The target is a putative sterol carrier protein from Thermotogae. Its binding site is a largely hydrophobic surface where helices and loops border a set of strands.

Target sequence: MTLKDALEKIGNLNPETLEGIEGCFSFRINDGDPEEFAVVIASGRAEILLNGEKSDCLVETDIETFRDVLEGSISPLSAFMSGRIKISGDLSHAMKLSKLLGGV

The starting binder is a helical miniprotein of 84 residues: SRAAASLLRFLIQLSYIIRLAAARDPKVGREEQKRQIREVRREVAAFKFPDPEEKRREEAELDAYLRREFPEAFEEVIAEEAAQ

Structure prediction before any mutation:
Amino acid sequence: MTLKDALEKIGNLNPETLEGIEGCFSFRINDGDPEEFAVVIASGRAEILLNGEKSDCLVETDIETFRDVLEGSISPLSAFMSGRIKISGDLSHAMKLSKLLGGV
Amino acid sequence: SRAAASLLRFLIQLSYIIRLAAARDPKVGREEQKRQIREVRREVAAFKFPDPEEKRREEAELDAYLRREFPEAFEEVIAEEAAQ
């Protein structure tokens, strides 16, 4: 599965499964195509911004890790705990967003 | 689709990651750290893994991470759970 294919799937997420979730998550994927994008979740919809506005939370990883996560070879949490995913930014704002996600 | 389910699971687990990263802020007190540790451990234990061995491995990895990154708060959480 290519990164482009994965991004199209994000845009088609079921609105019911996203109810009550709001947030903007910036991604930087080393060797990705695209290398940078944002996932914006609002009003039960997920959108991808390729010319993206900044968010308070930046997720950094490489294309191999991102692909492994999407294919289920490693969980995102495991990848983070082993240093394959880095999180940065204003996490006080991101903490509000993570509470909304956690409630799903 | 499988890809959509994988992406939703990614967003859910990203919430665990963000909460743990935020709890490392020095302004976050010990009781809030313990609250986040308990909540993430409970949610990971409830997370649907395709393979029970993967679940056990991820839970063990989480506890190792928590012991390393939050040694005092994690030890208190474990001791309090053992006393119940």

The binder lays its first helix along the site, while its third helix meets the edge around target S75 to M81. All structures and binding effects here are computed, not measured. Each step makes swaps in the reference, the best binder so far, which changes only when a variant beats it.

## Step 1

With Q13E+V44N installed, the design is predicted to be an inferior binder. Binder Q13 hydrogen-bonds to target S75 and the backbone of L77. Glutamate keeps only the backbone bond, perhaps because it lacks the amide's donor group. Position 44, on the second helix, hardly reaches the target, but its share of the loss is unknown.

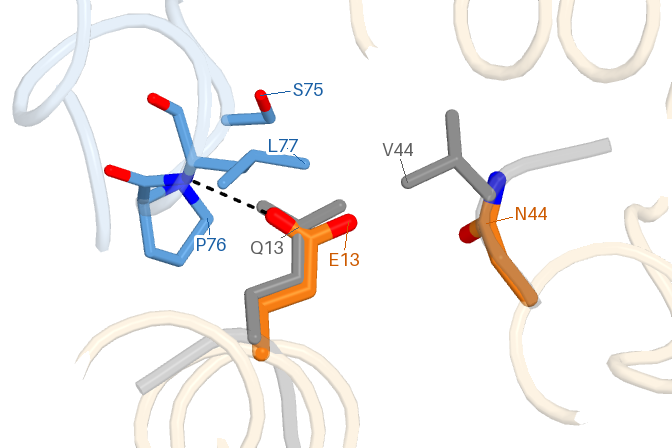
Q13E+V44N near target S75, P76 and L77, with old side chains gray, new ones orange and target residues blue. Only one of the repeated predictions is pictured each time, with dashes for its possible hydrogen bonds; the text counts only contacts that most of the models share.

## Step 2

For the L7K+E61L variant, the predicted strength of binding shrinks. Lysine at binder position 7 brings a charge beside target K9 and gives up contact with L70. Leucine at 61 trades a hydrogen bond to target S78 for packing on L77, S78 and M81. The pose shifts, and either swap could be responsible.

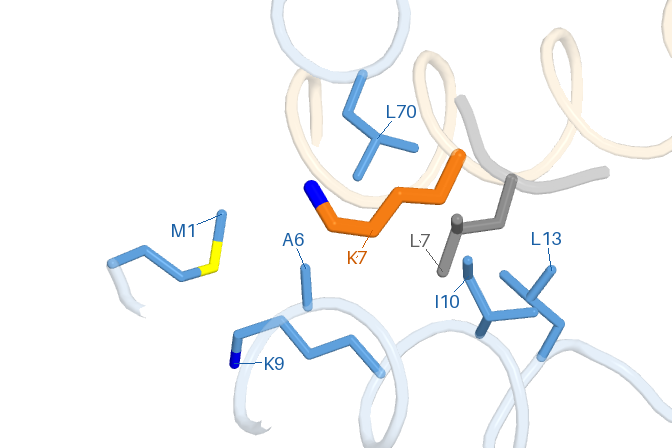
L7K among target A6, K9, I10, L13 and L70.

## Step 3

Per the model, L8V+Q13I+I17L probably lowers affinity sharply. Binder V8 still touches target T17, but isoleucine at 13 cannot make glutamine's hydrogen bonds. Leucine at 17 keeps target L77 and F80 while losing P76 and I87. Polar and hydrophobic contacts disappear together, and both may matter.

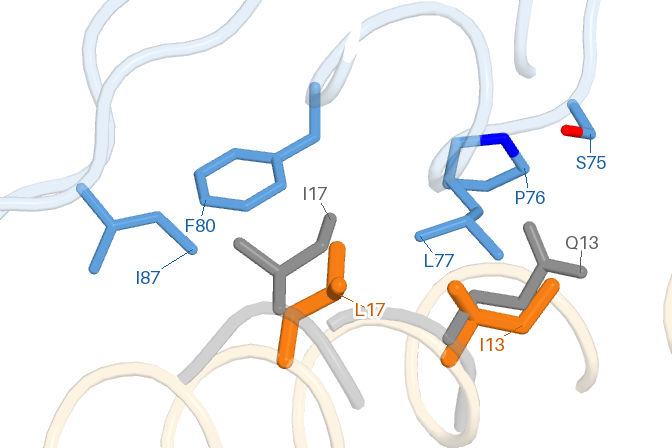
I17L and Q13I beside target S75, P76, L77, F80 and I87.

## Step 4

Against the reference, S1Q+E58T likely loses on predicted binding. Binder position 1 has no lasting target contact either way. On the third helix, E58 hydrogen-bonds to target S75 and S78 and rests on L77, whereas the shorter threonine only grazes this edge. Lost reach may contribute, though E58T is not tested alone.

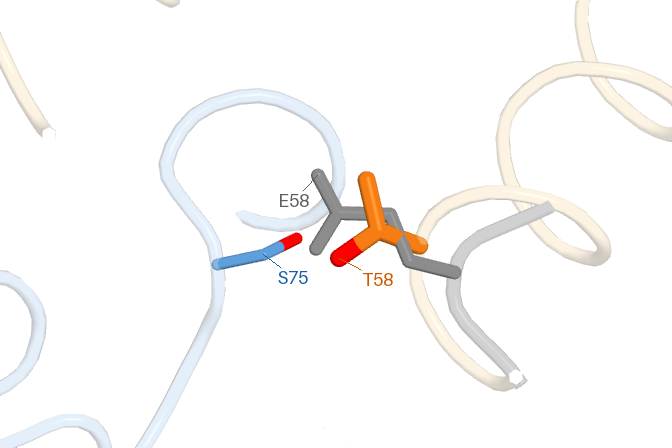
E58T near target S75, with the old binder laid onto the new pose.

## Step 5

With A4D+L11F+Y65W installed, the design is predicted to be a superior binder. Binder L11 only skims the target, whereas phenylalanine reaches I10, V39 and I41, plausibly filling spare hydrophobic space. D4 adds contact with target L13, and W65 keeps tyrosine's place against target F80 and M81. The credit is shared, and all three enter the reference.

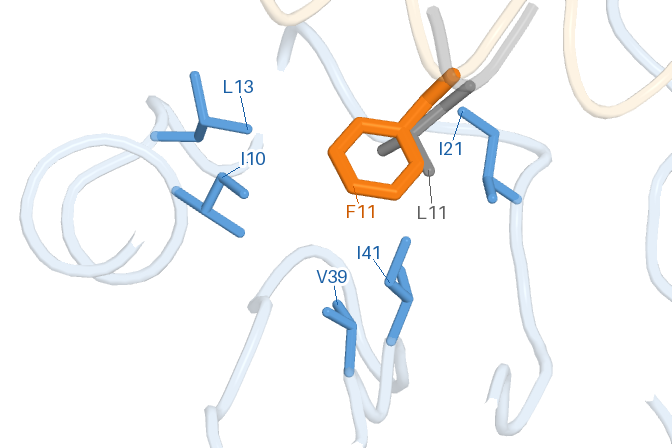
L11F among target I10, L13, I21, V39 and I41.

## Step 6

For the L8R+A22T variant, the predicted strength of binding grows. Arginine at binder position 8 still lies against target T17 and adds hydrogen bonds to the backbone of T17 and E19. A long side chain tipped with donors suits such exposed backbone. T22 keeps target M95 but loses L91. Both swaps are carried forward.

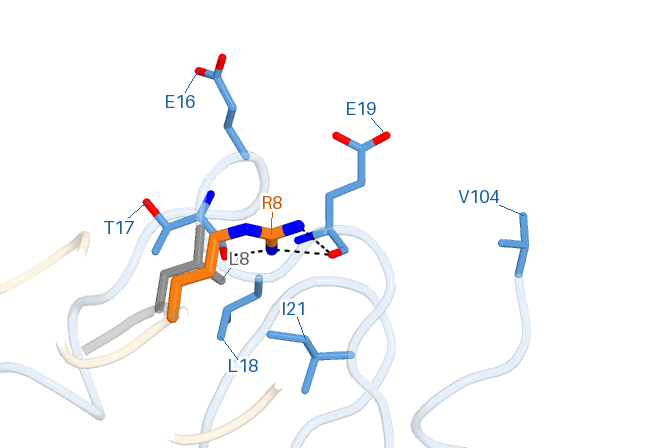
L8R beside target E16, T17, L18, E19 and I21.

## Step 7

Per the model, F10L+F11Y probably lowers affinity for the target. Binder F10 sits among target F27, F66, V69 and P76, and the smaller leucine loses the aromatic partners. Tyrosine at 11 loses target I10 and F25, and its hydroxyl may be ill suited to these nonpolar surroundings.

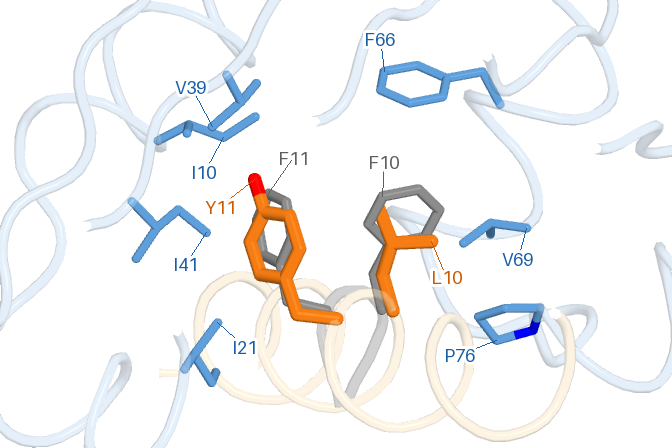
F11Y and F10L with target I10, I21, V39, I41, F66, V69 and P76.

## Step 8

Against the reference, I17L alone likely loses on predicted binding. Both isomers touch target P76, L77, F80 and I87, so their own contacts do not explain the result. Binder Q13 does lose its bond to the target L77 backbone, hinting that the different branching disturbs a neighbor.

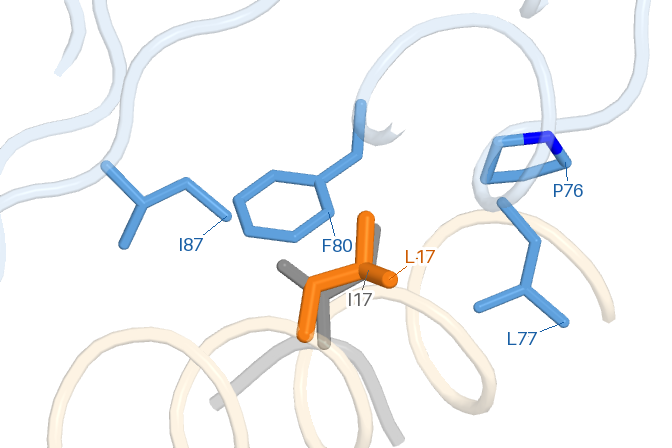
I17L against target P76, L77, F80 and I87.

## Step 9

With D4N+L14K installed, the design is predicted to be a far inferior binder. In the reference, binder D4 touches target L13, and L14 nestles against target F25 and V59. The variant cannot be placed reliably, so its contacts are unknown. Burying lysine's charge in a nonpolar site is the likelier difficulty.

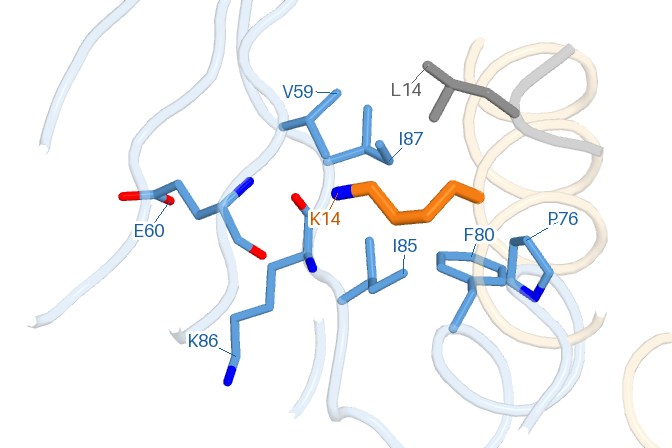
L14K near target V59, P76, F80, I85 and I87, with the variant laid onto the earlier design's pose.

## Step 10

For the I17L+A21S+E58V variant, the predicted strength of binding persists at about the same level. Binder L17 keeps its partners and adds target I85, while S21 touches target I87 as alanine does. V58 loses the bond to target S75, and binder W65 gains one to the target M81 backbone.

The reference stays. The costs suggested by steps 4 and 8 appear to depend on context, since this variant holds level without either E58 or I17.

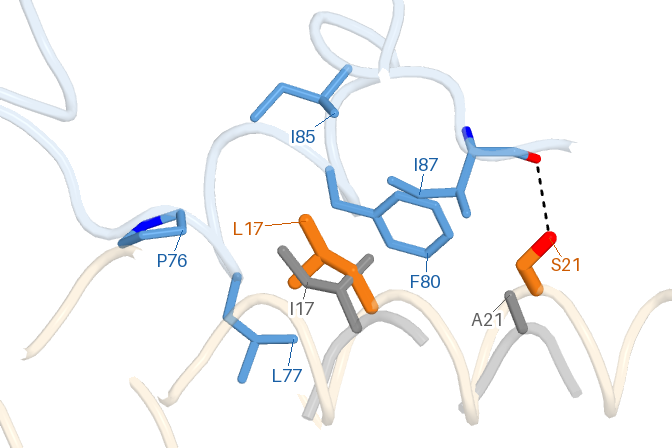
I17L and A21S near target P76, L77, F80, I85 and I87.

## Step 11

Per the model, R8S+L62I probably lowers affinity steeply. Serine at binder position 8 still touches target T17 but loses the backbone bonds to T17 and E19. Position 62 keeps its contact with target M81. Together with step 6, this points toward arginine's reach, although neither step isolates it.

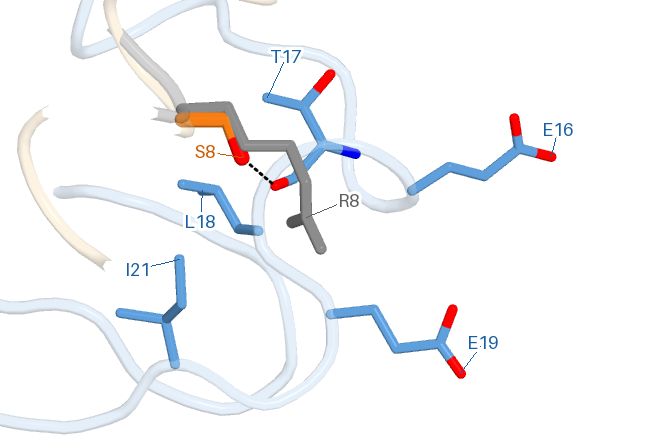
R8S beside target E16, T17, L18, E19 and I21.

## Step 12

Against the reference, F10L+I17Q likely loses heavily on predicted binding. Binder L10 retains only target P76, and the polar Q17 keeps F80 and I87 but leaves P76 and L77. The pose shifts, and binder E58 loses its bond to target S75. Weakening two hydrophobic anchors at once may unseat the helix.

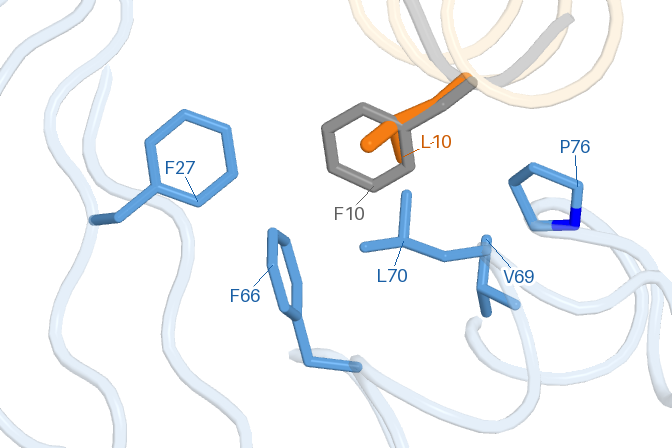
F10L among target F27, F66, V69, L70 and P76.

## Step 13

With S6E+L14K+R19K installed, the design is predicted to be a much poorer binder. In the reference, binder S6 only brushes target L70, and R19 skims target S98 and G102. As in step 9, no dependable pose emerges. The shared swap is L14K, strengthening the inference that target F25 and V59 need a nonpolar partner.

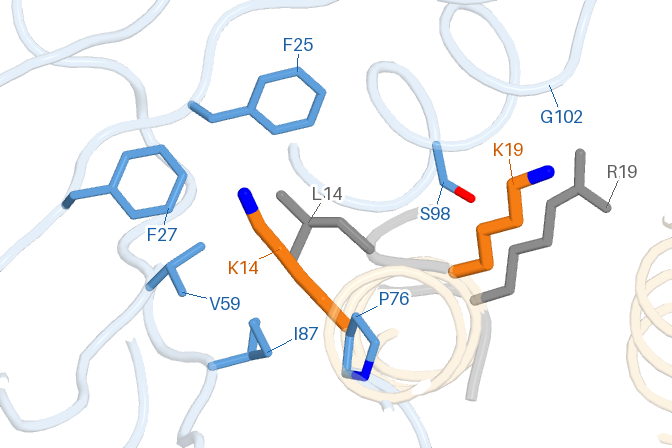
L14K and R19K near target F25, F27, V59, I87, S98 and G102, with the variant laid onto the earlier design's pose.

## Step 14

For the F11E+L20M variant, the predicted strength of binding shrinks greatly. Binder F11 is surrounded by target I10, I21, F25, V39 and I41, and glutamate holds none of them, plausibly because a carboxylate is costly to bury there. The pose shifts, and new packing of binder M20 on target L77, F80 and M81 does not compensate.

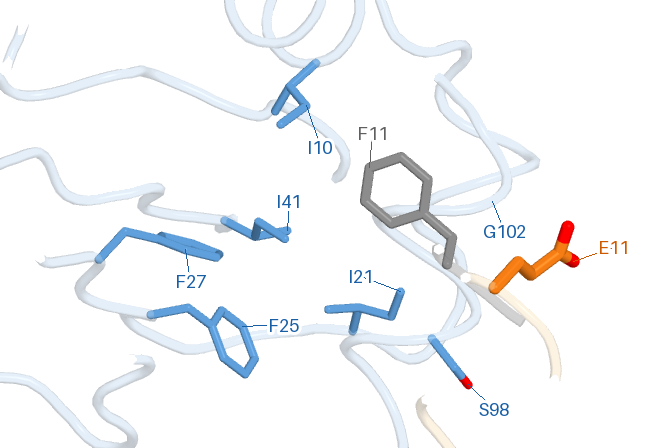
F11E with target I10, I21, F25, F27 and I41.

## Step 15

Per the model, F11H+R24K+E32F probably lowers affinity by a wide margin. Histidine at binder position 11 leaves phenylalanine's partners and touches only target L101, while binder R8 loses its bond to the target T17 backbone. Positions 24 and 32 lose only glancing contacts. A ring alone seems insufficient at 11, as the more polar tyrosine and histidine both appear in losing variants.

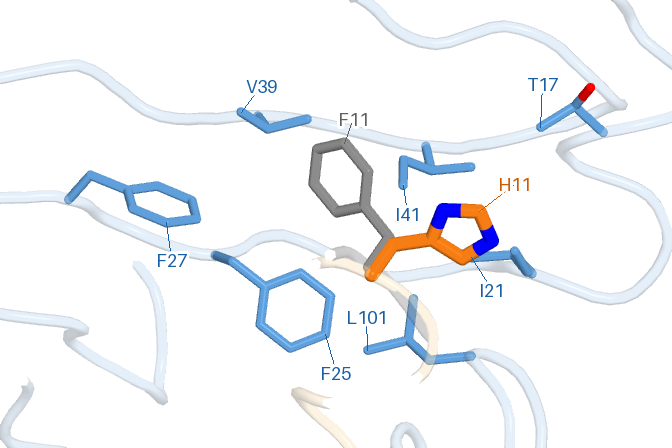
F11H with target T17, I21, F25, F27, V39, I41 and L101.

## Step 16

Against the reference, S15F likely wins on predicted binding. Serine at binder position 15 touches only target L101, whereas phenylalanine spreads across F25, M95, S98, K99 and L100. Binder I18 also exchanges target F25 for M95. This lone swap earns the credit, probably by covering nonpolar surface that serine leaves open, and it is kept.

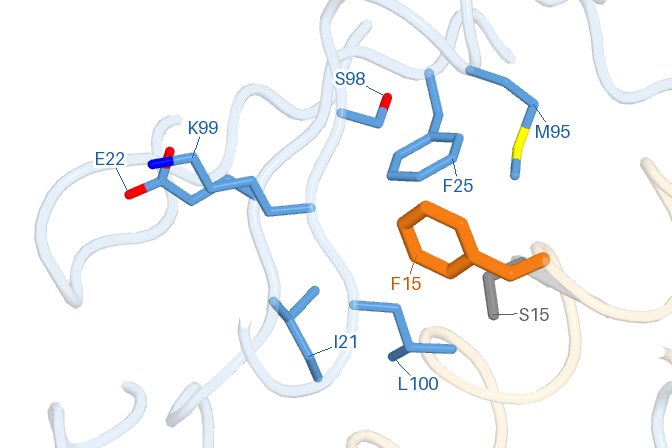
S15F among target I21, E22, F25, M95, S98, K99 and L100.

## The resulting design

The best design overall carries A4D+L8R+L11F+S15F+A22T+Y65W. It is predicted to bind far better than the start, with a confidently modelled interface.

Final sequence: SRADASLRRFFIQLFYIIRLATARDPKVGREEQKRQIREVRREVAAFKFPDPEEKRREEAELDAWLRREFPEAFEEVIAEEAAQ

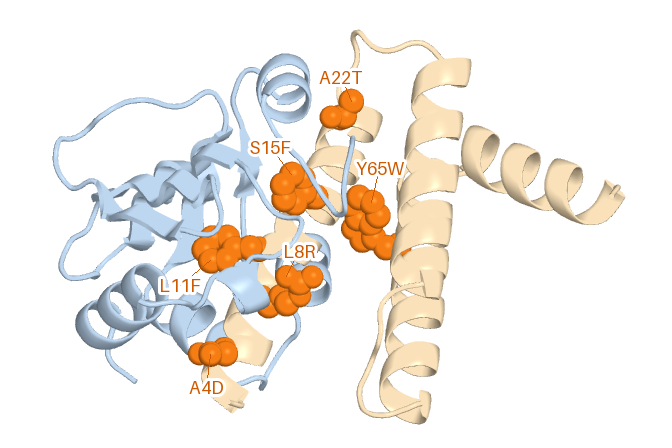
The whole final complex, with the target pale blue, the binder pale orange and side chains that differ from the start as orange spheres.

## What this target wants

The predictions favor a continuous hydrophobic face on the binder's first helix. Phenylalanine suits position 10, against target F27 and F66; position 11, against target I10, I21, F25, V39 and I41; and position 15, against target F25, M95 and L100. Aliphatic side chains complete the face, with L14 on target F25 and V59, and I17 on target P76, L77, F80 and I87. Only the preferences at 15 and 17 rest on single swaps, and the latter depends on context.

At the rim, the predictions favor side chains that reach the target backbone: binder R8 for target T17 and E19, and binder Q13 for target L77. The third helix supports this with W65 on target F80 and M81, and with E58 and E61 bonding to target S75 and S78, though E58 is replaceable in one combination.

The predictions argue against charged or polar replacements at binder positions 11, 14 and 17, a smaller side chain at 10, and a short one at 8.